# Changing a minibinder against a PemK/MazF family toxin

The target is a type II toxin-antitoxin system PemK/MazF family toxin from Actinomycetes.

Target sequence: MSEKQPRPWQVWWTDFDPQVGHEQAGLRPAVIVSTSFECALPNGLIIVVPCTTTDRELPYQPQLSSLNRTTFAMCDHVKSISQQRLRRPHRARLTPDEINKIKFVLRGIIDIN

Starting binder sequence: DFEEFDEKFLKIFREEVGLVRKALRKGGLSPKLRKAIRDFNRTFQKALDEFLKIKSKSSKDSKKASKIVKKILKKLLKEFEEFKKRMKEFLKKN

The predicted pose of the binder on its target:
Amino acid sequence: MSEKQPRPWQVWWTDFDPQVGHEQAGLRPAVIVSTSFECALPNGLIIVVPCTTTDRELPYQPQLSSLNRTTFAMCDHVKSISQQRLRRPHRARLTPDEINKIKFVLRGIIDIN
Amino acid sequence: DFEEFDEKFLKIFREEVGLVRKALRKGGLSPKLRKAIRDFNRTFQKALDEFLKIKSKSSKDSKKASKIVKKILKKLLKEFEEFKKRMKEFLKKN
């Protein structure tokens, strides 16, 4: 009964744009970085790292190779969003190396150990 | 120990990020400067990957593993000093 519940390090197609009239919102992949406990809270929030296909060649936007396209995790854009913005899980899964890369980069720009 | 090495990698990364952000504020990155950042990022990632592999395969107290990581860090720091010179030269002119 939790098959649609987001889990840490899943990638979800996520609507970051507000709806404007009849415009369809652009979907972008986003990496779930909340813990399992936080993902399960009834407050409807979740912390994600949005992704882009644009390579800005910045150390805080590491490349991900496991998605359908070359993709970059915008760790400097980490944010809390409504879980209602999560539309569907991405079919691909990040490798452990990619997860560890994102973890390292986040530690480098967020004042945590 | 491996915790100390991890902190050194993180310190290098944070300094790099700080320099890159300062350069972006001063009008963006020239192609030459972008290449320098890309080259250092590649070097850093390779060194970090090697460290993480050693860490996963070694006990915390392995003296042989510590010597290898010290070599990796010494080489990385040498390249980082050259990278910092190039970035600081750019920031000084702008």
């Amino acid at each position: 009964m939790s098959e649609k519940q987001p889990r840490p390090w899943q990638v979800w197609w996520t609507d970051f744009d507000p709806q404007v009239g009849h415009e369809q919102a652009g979907l972008r992949p986003a990496v779930i970085v909340s813990t399992s406990f936080e993902c399960a809270l009834p407050n409807g929030l979740i912390i994600v790292v949005p992704c882009t296909t644009t390579d800005r060649e910045l150390p805080y936007q590491p490349q991900l190779s496991s998605l359908n396209r070359t993709t970059f995790a915008m760790c400097d854009h980490v944010k809390s969003i409504s879980q209602q913005r999560l539309r569907r899980p991405h079919r691909a899964r990040l490798t452990p190396d990619e997860i560890n890369k994102i973890k390292f980069v986040l530690r480098g720009i967020i004042d945590i150990n | 120990d491996f915790e100390e090495f991890d902190e050194k990698f993180l310190k290098i990364f944070r300094e790099e990020v700080g320099l890159v952000r300062k350069a972006l504020r001063k009008g963006g990155l020239s192609p030459k400067l972008r290449k320098a950042i890309r080259d250092f990022n590649r070097t850093f990632q390779k060194a970090l990957d090697e460290f993480l592999k050693i860490k996963s395969k070694s006990s915390k107290d392995s003296k042989k593993a510590s010597k290898i990581v010290k070599k990796i860090l010494k080489k990385l720091l040498k390249e980082f000093e050259e990278f910092k010179k190039r970035m600081k030269e750019f920031l000084k002119k702008n």

Every structure and outcome here is a computed prediction, and no binding has been measured.

## Mutant 1: p.Glu16Gln, p.Gln45Ser, p.Leu52Phe

On binder helix 1, Glu16 rests against target Pro59. On helix 2, Gln45 touches target Lys101, while Leu52 has no steady partner. Are these changes neutral for binding?

Result: No, they are predicted to be beneficial, and this becomes the working design. Gln16 keeps its contact, Phe52 reaches target Asn100 and Phe104, and target Lys101 gains a hydrogen bond from binder Ser45 and a salt bridge from binder Asp49. Together these probably outweigh binder Arg34's lost hydrogen bond to the backbone of target Arg56.

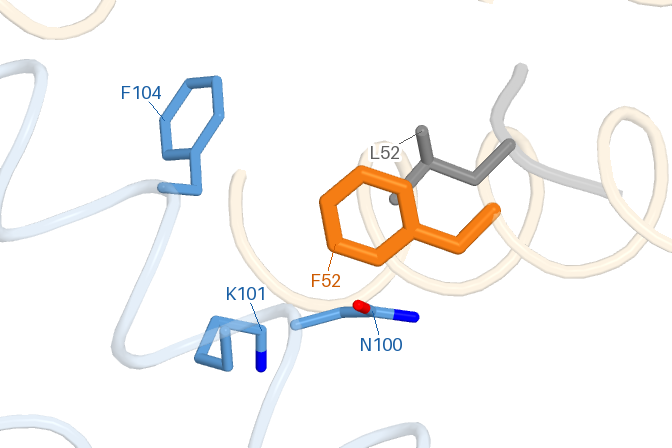
The p.Leu52Phe change, with the old side chain gray, the new one orange, and target Asn100, Lys101 and Phe104 blue. Here and below, any dashes link polar atoms that lie close in one sampled model; a bond that most other predictions lack is treated as absent in the text.

## Mutant 2: p.Leu48Ile, p.Phe52Asn

Binder Leu48 touches target Lys101 and Phe104, and binder Phe52 meets target Asn100 and Phe104. Would you estimate that this pair strengthens, weakens or preserves binding?

Result: Preserves it, by this prediction, and the working design stays. Ile48 still meets target Phe104, but Asn52 has no steady contact and both polar links to target Lys101 vanish. The contacts do not explain why this costs so little.

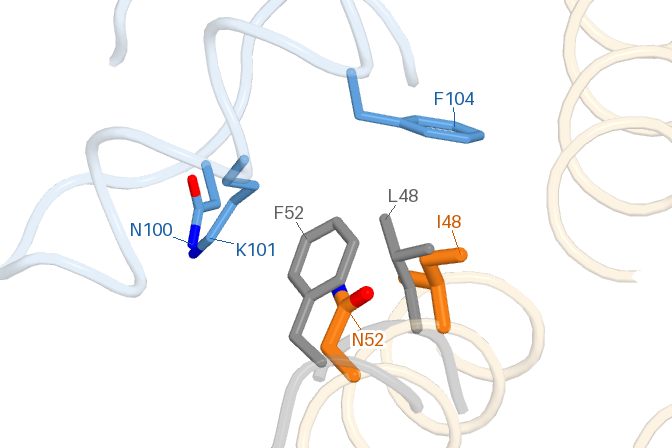
The p.Leu48Ile and p.Phe52Asn changes beside target Asn100, Lys101 and Phe104.

## Mutant 3: p.Phe9Leu, p.Gln16Trp, p.Asn41His

Binder Phe9 lies against target Phe104. Binder Gln16 and Asn41 touch target Pro59, and Asn41 also hydrogen-bonds to the backbone of target Glu57. Is binding preserved?

Result: No, predicted binding is greatly reduced. Leu9 and Trp16 keep their partners, but His41 only grazes the target, and binder Ser45 loses its hydrogen bond. Losing the small amide's backbone bond may contribute.

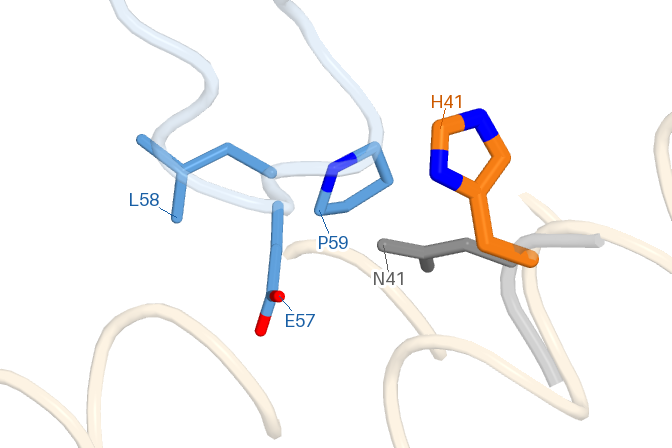
The p.Asn41His change beside target Glu57, Leu58 and Pro59.

## Mutant 4: p.Asp6Arg, p.Val17Trp

Binder Asp6 forms a salt bridge with target Arg107, and binder Val17 sits against target Pro59 and Tyr60. Are these changes neutral for binding?

Result: No, they are predicted to be highly detrimental. The binder can no longer be placed reliably. Arg6 may repel target Arg107, and tryptophan may be too bulky for valine's space.

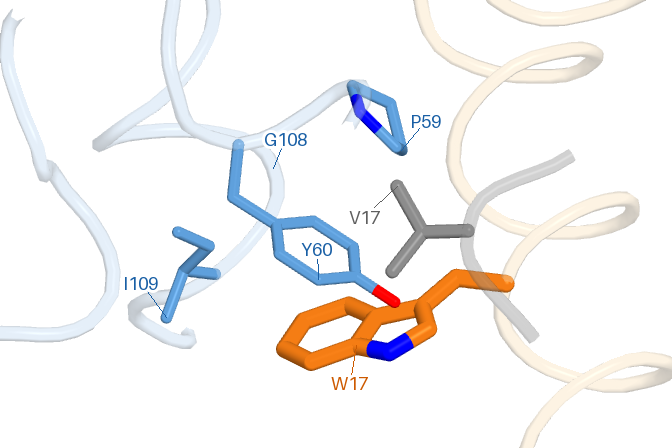
The p.Val17Trp change with target Pro59, Tyr60, Gly108 and Ile109.

## Mutant 5: p.Leu48Val, p.Phe52Met

Binder Leu48 and Phe52 together cover target Asn100, Lys101 and Phe104. What is your best estimate: stronger, weaker or preserved binding?

Result: Weaker, by this prediction. Met52 touches all three target residues, while Val48 touches only Phe104. Valine, shorter and less suited to helices than leucine, may support this patch less well.

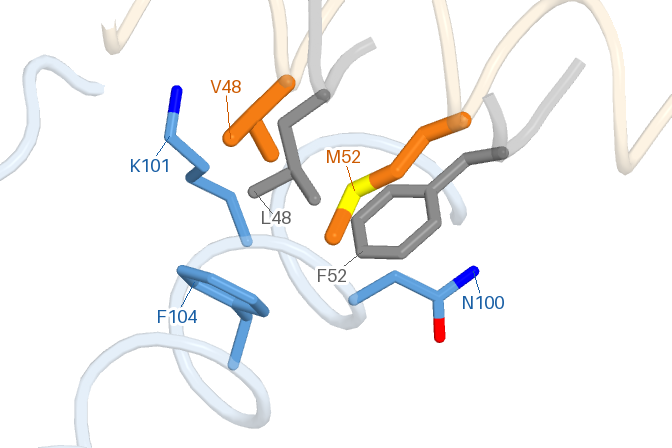
The p.Phe52Met and p.Leu48Val changes beside target Asn100, Lys101 and Phe104.

## Mutant 6: p.Phe44Met, p.Leu48Met

Binder Phe44 and Leu48 both press against target Phe104, with Leu48 also reaching target Lys101. Is binding preserved?

Result: No, predicted binding falls sharply. Met48 retains both contacts, but Met44 has no stable partner. A flexible chain probably substitutes poorly for a ring against the target's phenylalanine.

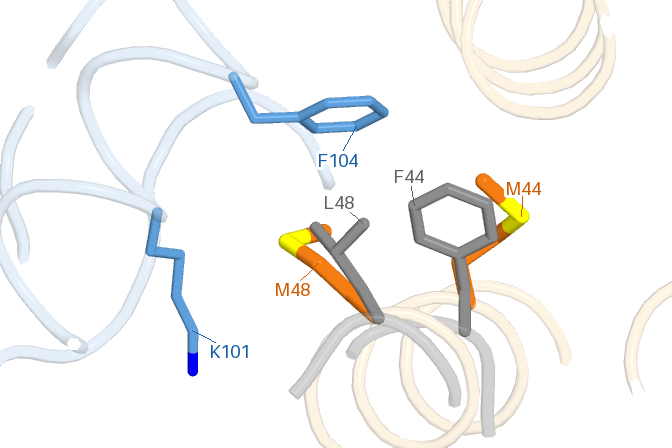
The p.Leu48Met and p.Phe44Met changes beside target Lys101 and Phe104.

## Mutant 7: p.Arg21Tyr, p.Ser45Gln

Binder Arg21 leans on target Tyr60, and binder Ser45 hydrogen-bonds to target Lys101. Is this pair neutral for binding?

Result: No, it is predicted to be detrimental. Tyr21 makes no lasting contact, and Gln45 only brushes target Pro59 and Lys101. Either lost interaction could account for the decline.

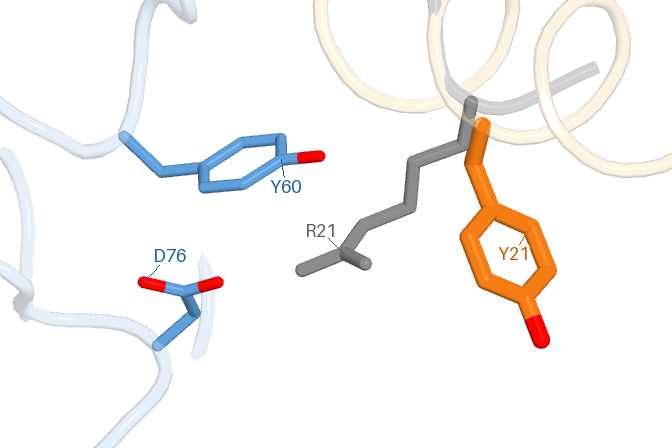
The p.Arg21Tyr change with target Tyr60 and Asp76.

## Mutant 8: p.Arg14Leu, p.Val17Leu, p.Arg38Asn

Binder Arg14 hydrogen-bonds to the backbone of target Arg107 and touches target Gly108. Binder Val17 meets target Pro59 and Tyr60, and binder Arg38 forms a salt bridge with target Glu57. Do you expect stronger, weaker or preserved binding?

Result: Much weaker, by this prediction, with no dependable binding arrangement. Removing the arginines plausibly releases a polar anchor on each helix, though the larger Leu17 may also matter.

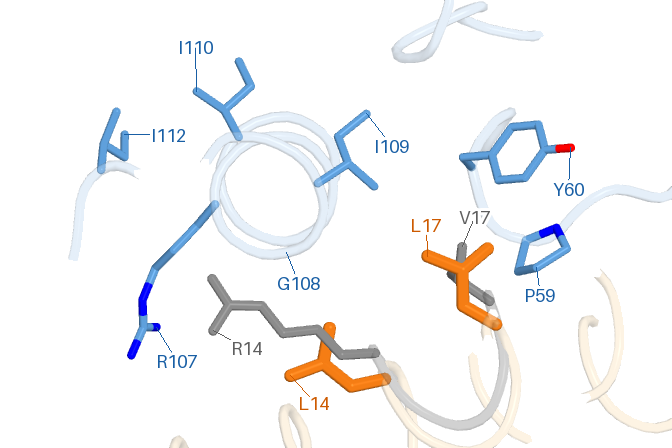
The p.Val17Leu and p.Arg14Leu changes with target Pro59, Tyr60, Arg107 and Gly108.

## Mutant 9: p.Phe13Tyr, p.Leu48Lys, p.Asp49Ala

Binder Phe13 spans the target's loop at Pro59 and its helix at Phe104, Val105 and Gly108. Binder Leu48 touches target Lys101 and Phe104, and binder Asp49 pairs with that lysine. Is binding preserved?

Result: No, it is predicted to be greatly reduced. Tyr13 and binder Arg14 gain hydrogen bonds to the target backbone at Pro59 and Ile110, respectively. However, target Lys101 loses both polar links, and target Phe104 keeps binder Lys48 but loses binder Phe52. Positive charge near target Lys101, or a hydroxyl in a nonpolar site, may cost more than the new bonds return.

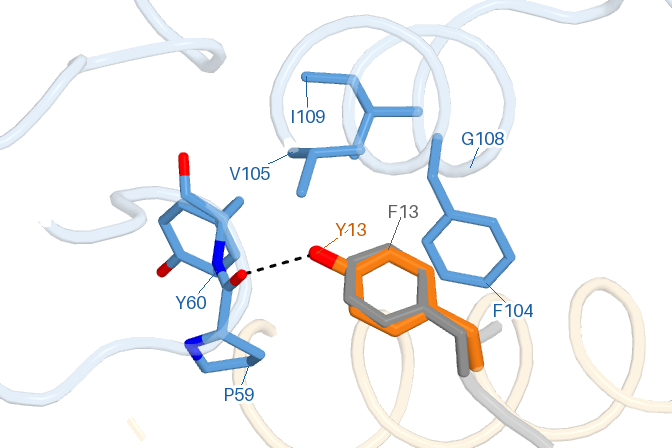
The p.Phe13Tyr change among target Pro59, Phe104, Val105 and Gly108.

## Mutant 10: p.Ile37Arg, p.Asn41Phe

Binder Ile37 grazes target Glu57, while binder Asn41 bonds to that residue's backbone and touches target Pro59. Are these changes neutral for binding?

Result: No, they are predicted to be strongly detrimental. Arg37 only skims the target loop, and Phe41 lies against target Leu58 and Pro59. As with His41, a ring replaces a hydrogen-bonding amide, which may spoil the fit.

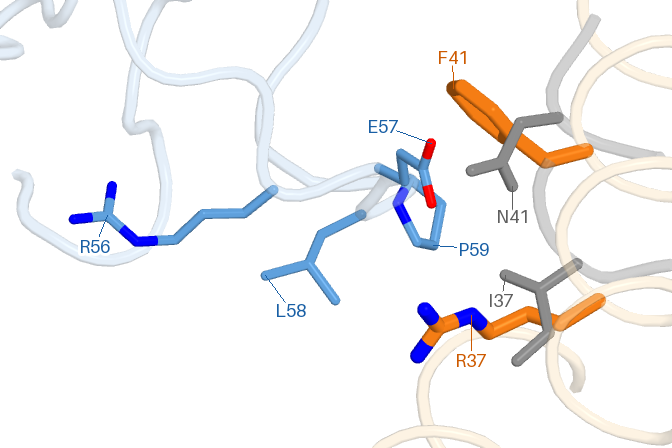
The p.Asn41Phe and p.Ile37Arg changes beside target Arg56, Glu57, Leu58 and Pro59.

## Mutant 11: p.Arg21Lys, p.Leu24Arg

Binder Arg21 contacts target Tyr60, and binder Leu24 just reaches target Leu58 and Tyr60. Would you estimate that binding is strengthened, weakened or preserved?

Result: Weakened, by this prediction. Lys21 keeps its partner, and Arg24 touches target Leu58 and bonds to the backbone of target Arg56. Binder Phe13 and Arg34 also gain contacts, so the contacts do not explain the decline.

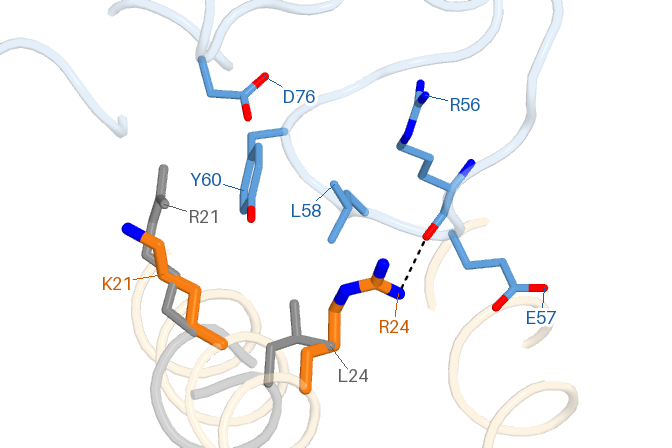
The p.Leu24Arg and p.Arg21Lys changes with target Arg56, Leu58 and Tyr60.

## Mutant 12: p.Phe13Met, p.Asn41Tyr

Binder Phe13 sits among target Pro59, Phe104, Val105 and Gly108, and binder Asn41 bonds to the backbone of target Glu57. Is binding preserved?

Result: No, predicted binding drops steeply. Met13 no longer reaches target Gly108, and Tyr41 touches target Pro59 without making the backbone bond. Both losses may contribute.

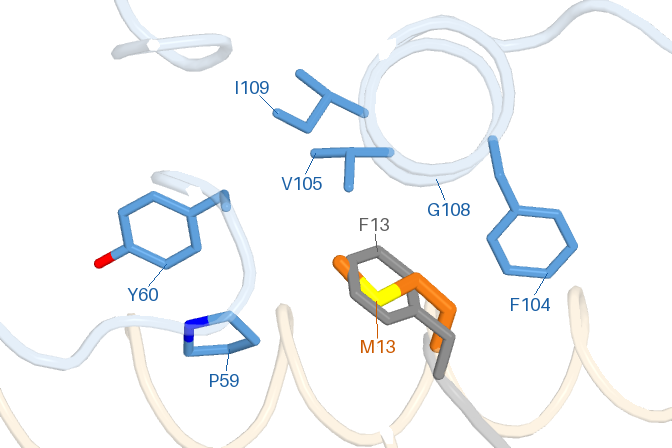
The p.Phe13Met change among target Pro59, Phe104, Val105 and Gly108.

## Mutant 13: p.Phe9Met, p.Phe13His

Binder Phe9 and Phe13 share target Phe104, with Phe13 also meeting target Pro59, Val105 and Gly108. Is replacing both neutral for binding?

Result: No, it is predicted to be detrimental. Met9 holds its contact, but His13 loses target Gly108. Binder Ser45 also loses its hydrogen bond, and binder Phe52 leaves target Phe104. The smaller, more polar histidine probably fills this nonpolar site less well.

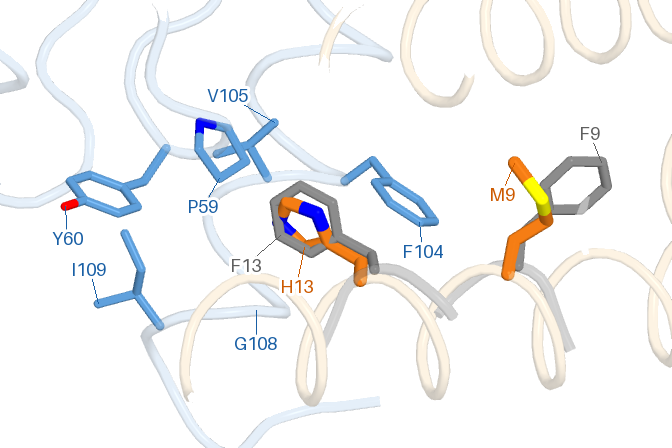
The p.Phe13His and p.Phe9Met changes with target Pro59, Phe104, Val105 and Gly108.

## Mutant 14: p.Phe13Glu, p.Phe44Trp

Binder Phe13 bridges the target's loop and helix, sharing target Phe104 with binder Phe44. What is your best estimate: stronger, weaker or preserved binding?

Result: Far weaker, by this prediction. Trp44 still meets target Phe104, but Glu13 hardly engages the site. A carboxylate is costly to bury among nonpolar groups, a likely part of the explanation.

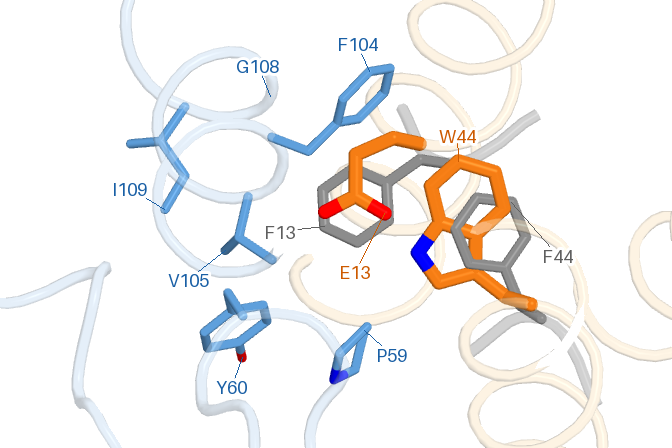
The p.Phe13Glu and p.Phe44Trp changes with target Pro59, Phe104, Val105 and Gly108.

## Mutant 15: p.Asp6Glu, p.Leu10Met, p.Gln16Met

Binder Asp6 pairs with target Arg107, binder Leu10 touches target Phe104 and Arg107, and binder Gln16 meets target Pro59. Is binding preserved?

Result: No, it is predicted to be reduced. All those contacts survive, Glu6 adds target Phe104, Met10 adds target Gly108, and binder Glu7 gains a salt bridge to target Arg107. The contacts offer no explanation, though more flexible side chains may cost more to immobilize.

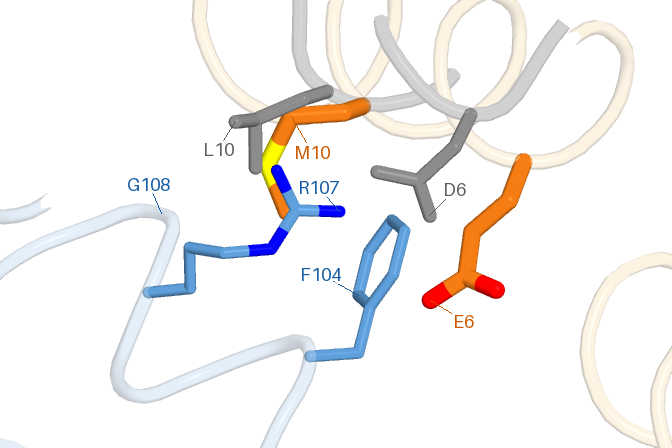
The p.Leu10Met and p.Asp6Glu changes beside target Phe104, Arg107 and Gly108.

## Mutant 16: p.Ile37Arg, p.Asp49Ser

Binder Ile37 grazes target Glu57, and binder Asp49 forms a salt bridge with target Lys101. Are these changes neutral for binding?

Result: No, they are predicted to be beneficial, and both join the working design. Arg37 makes a salt bridge and a backbone hydrogen bond with target Glu57, while Ser49 hydrogen-bonds to target Asp97 and Lys101. Binder Phe13 gains target Tyr60 and Ile109, binder Phe52 trades target Phe104 for Lys101, and binder Asn41 leaves target Pro59.

The new polar links probably help, though neither change is tested alone. Arg37 makes neither link in mutant 10, which suggests that its fit depends on the neighbor at binder position 41.

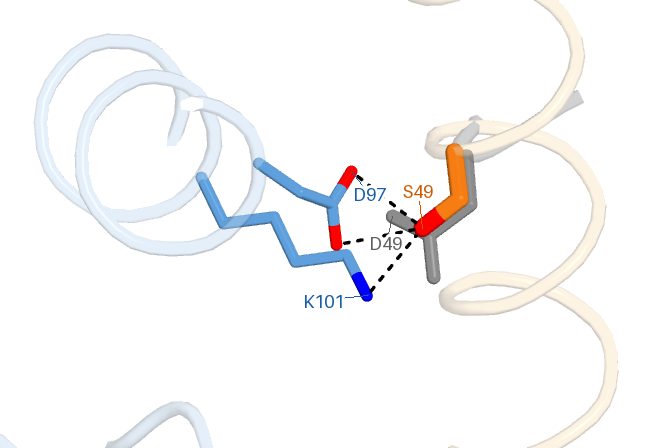
The p.Asp49Ser change beside target Asp97 and Lys101.

## Mutant 17: p.Phe9Val, p.Arg38Asp

Binder Phe9 rests on target Phe104, and binder Arg38 pairs with target Glu57. Do you expect these changes to strengthen, weaken or preserve binding?

Result: Weaken it greatly, by this prediction, leaving the binder's placement uncertain. Asp38 may repel target Glu57, and Val9 may be too short to replace the ring.

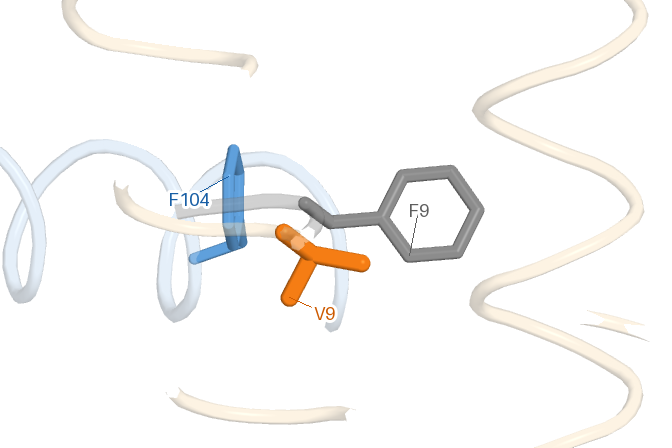
The p.Phe9Val change with target Phe104.

## Mutant 18: p.Arg14Ile, p.Arg38Leu

Binder Arg14 now hydrogen-bonds to the target backbone at Arg107 and Gly108, while binder Arg38 pairs with target Glu57. Is binding preserved?

Result: No, predicted binding is severely reduced, and no reliable complex emerges. Nonpolar side chains cannot make these bonds, so both anchors are probably lost.

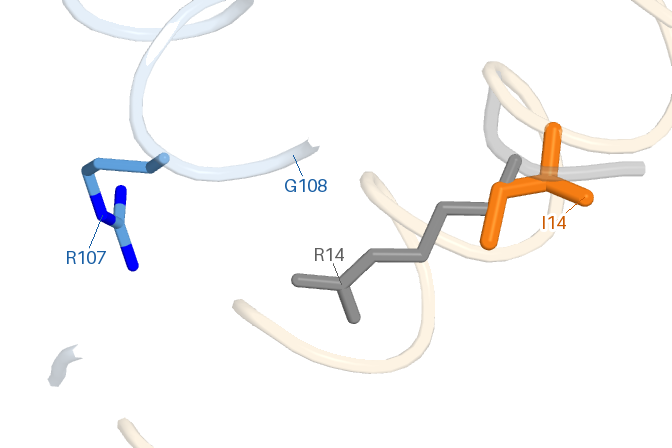
The p.Arg14Ile change with target Arg107 and Gly108.

## Mutant 19: p.Phe9His, p.Val17Ala, p.Arg38Val

Binder Phe9 touches target Phe104, binder Val17 meets target Pro59 and Tyr60, and binder Arg38 pairs with target Glu57. Are these changes neutral for binding?

Result: No, they are predicted to be highly detrimental, and the binder's position is unresolved. Reduced nonpolar contact and a missing salt bridge are plausible causes.

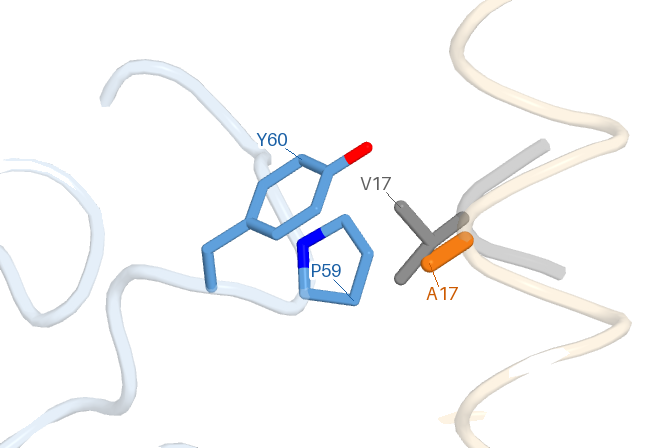
The p.Val17Ala change with target Pro59 and Tyr60.

## The final design: p.Glu16Gln, p.Ile37Arg, p.Gln45Ser, p.Asp49Ser, p.Leu52Phe

The best design is mutant 16, which also carries the changes of mutant 1. It is predicted to bind far better than the start, with a confidently modelled interface.

Final binder sequence: DFEEFDEKFLKIFREQVGLVRKALRKGGLSPKLRKARRDFNRTFSKALSEFFKIKSKSSKDSKKASKIVKKILKKLLKEFEEFKKRMKEFLKKN

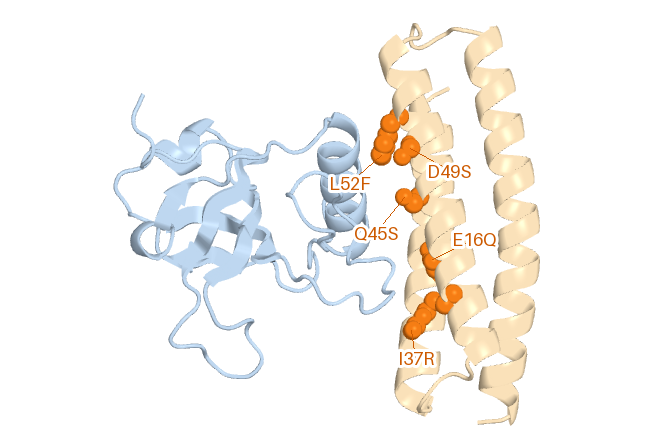
The whole final complex, with the target pale blue, the binder pale orange and side chains that differ from the start as orange spheres.

## What this target wants from a binder

The predictions favor a nonpolar center, with binder Phe13 between the target's loop and helix. Binder Phe9, Leu10, Phe44 and Leu48 surround target Phe104, while binder Val17 and Val20 cover target Pro59. Binder position 52 appears more tolerant.

Around that center, they favor matched polar groups: binder Asp6 for target Arg107, binder Arg14 for the nearby backbone, and binder Arg37, Arg38 and Asn41 for target Glu57. Small hydrogen-bonding serines at binder positions 45 and 49 suit target Lys101, with the latter also reaching target Asp97.

Because every mutant combines changes, individual preferences are inferences. The predictions argue against replacing binder Phe13, removing Arg14 or Arg38, reversing the charge at 6, or putting a ring at 41. Extra contacts alone do not ensure better predicted binding.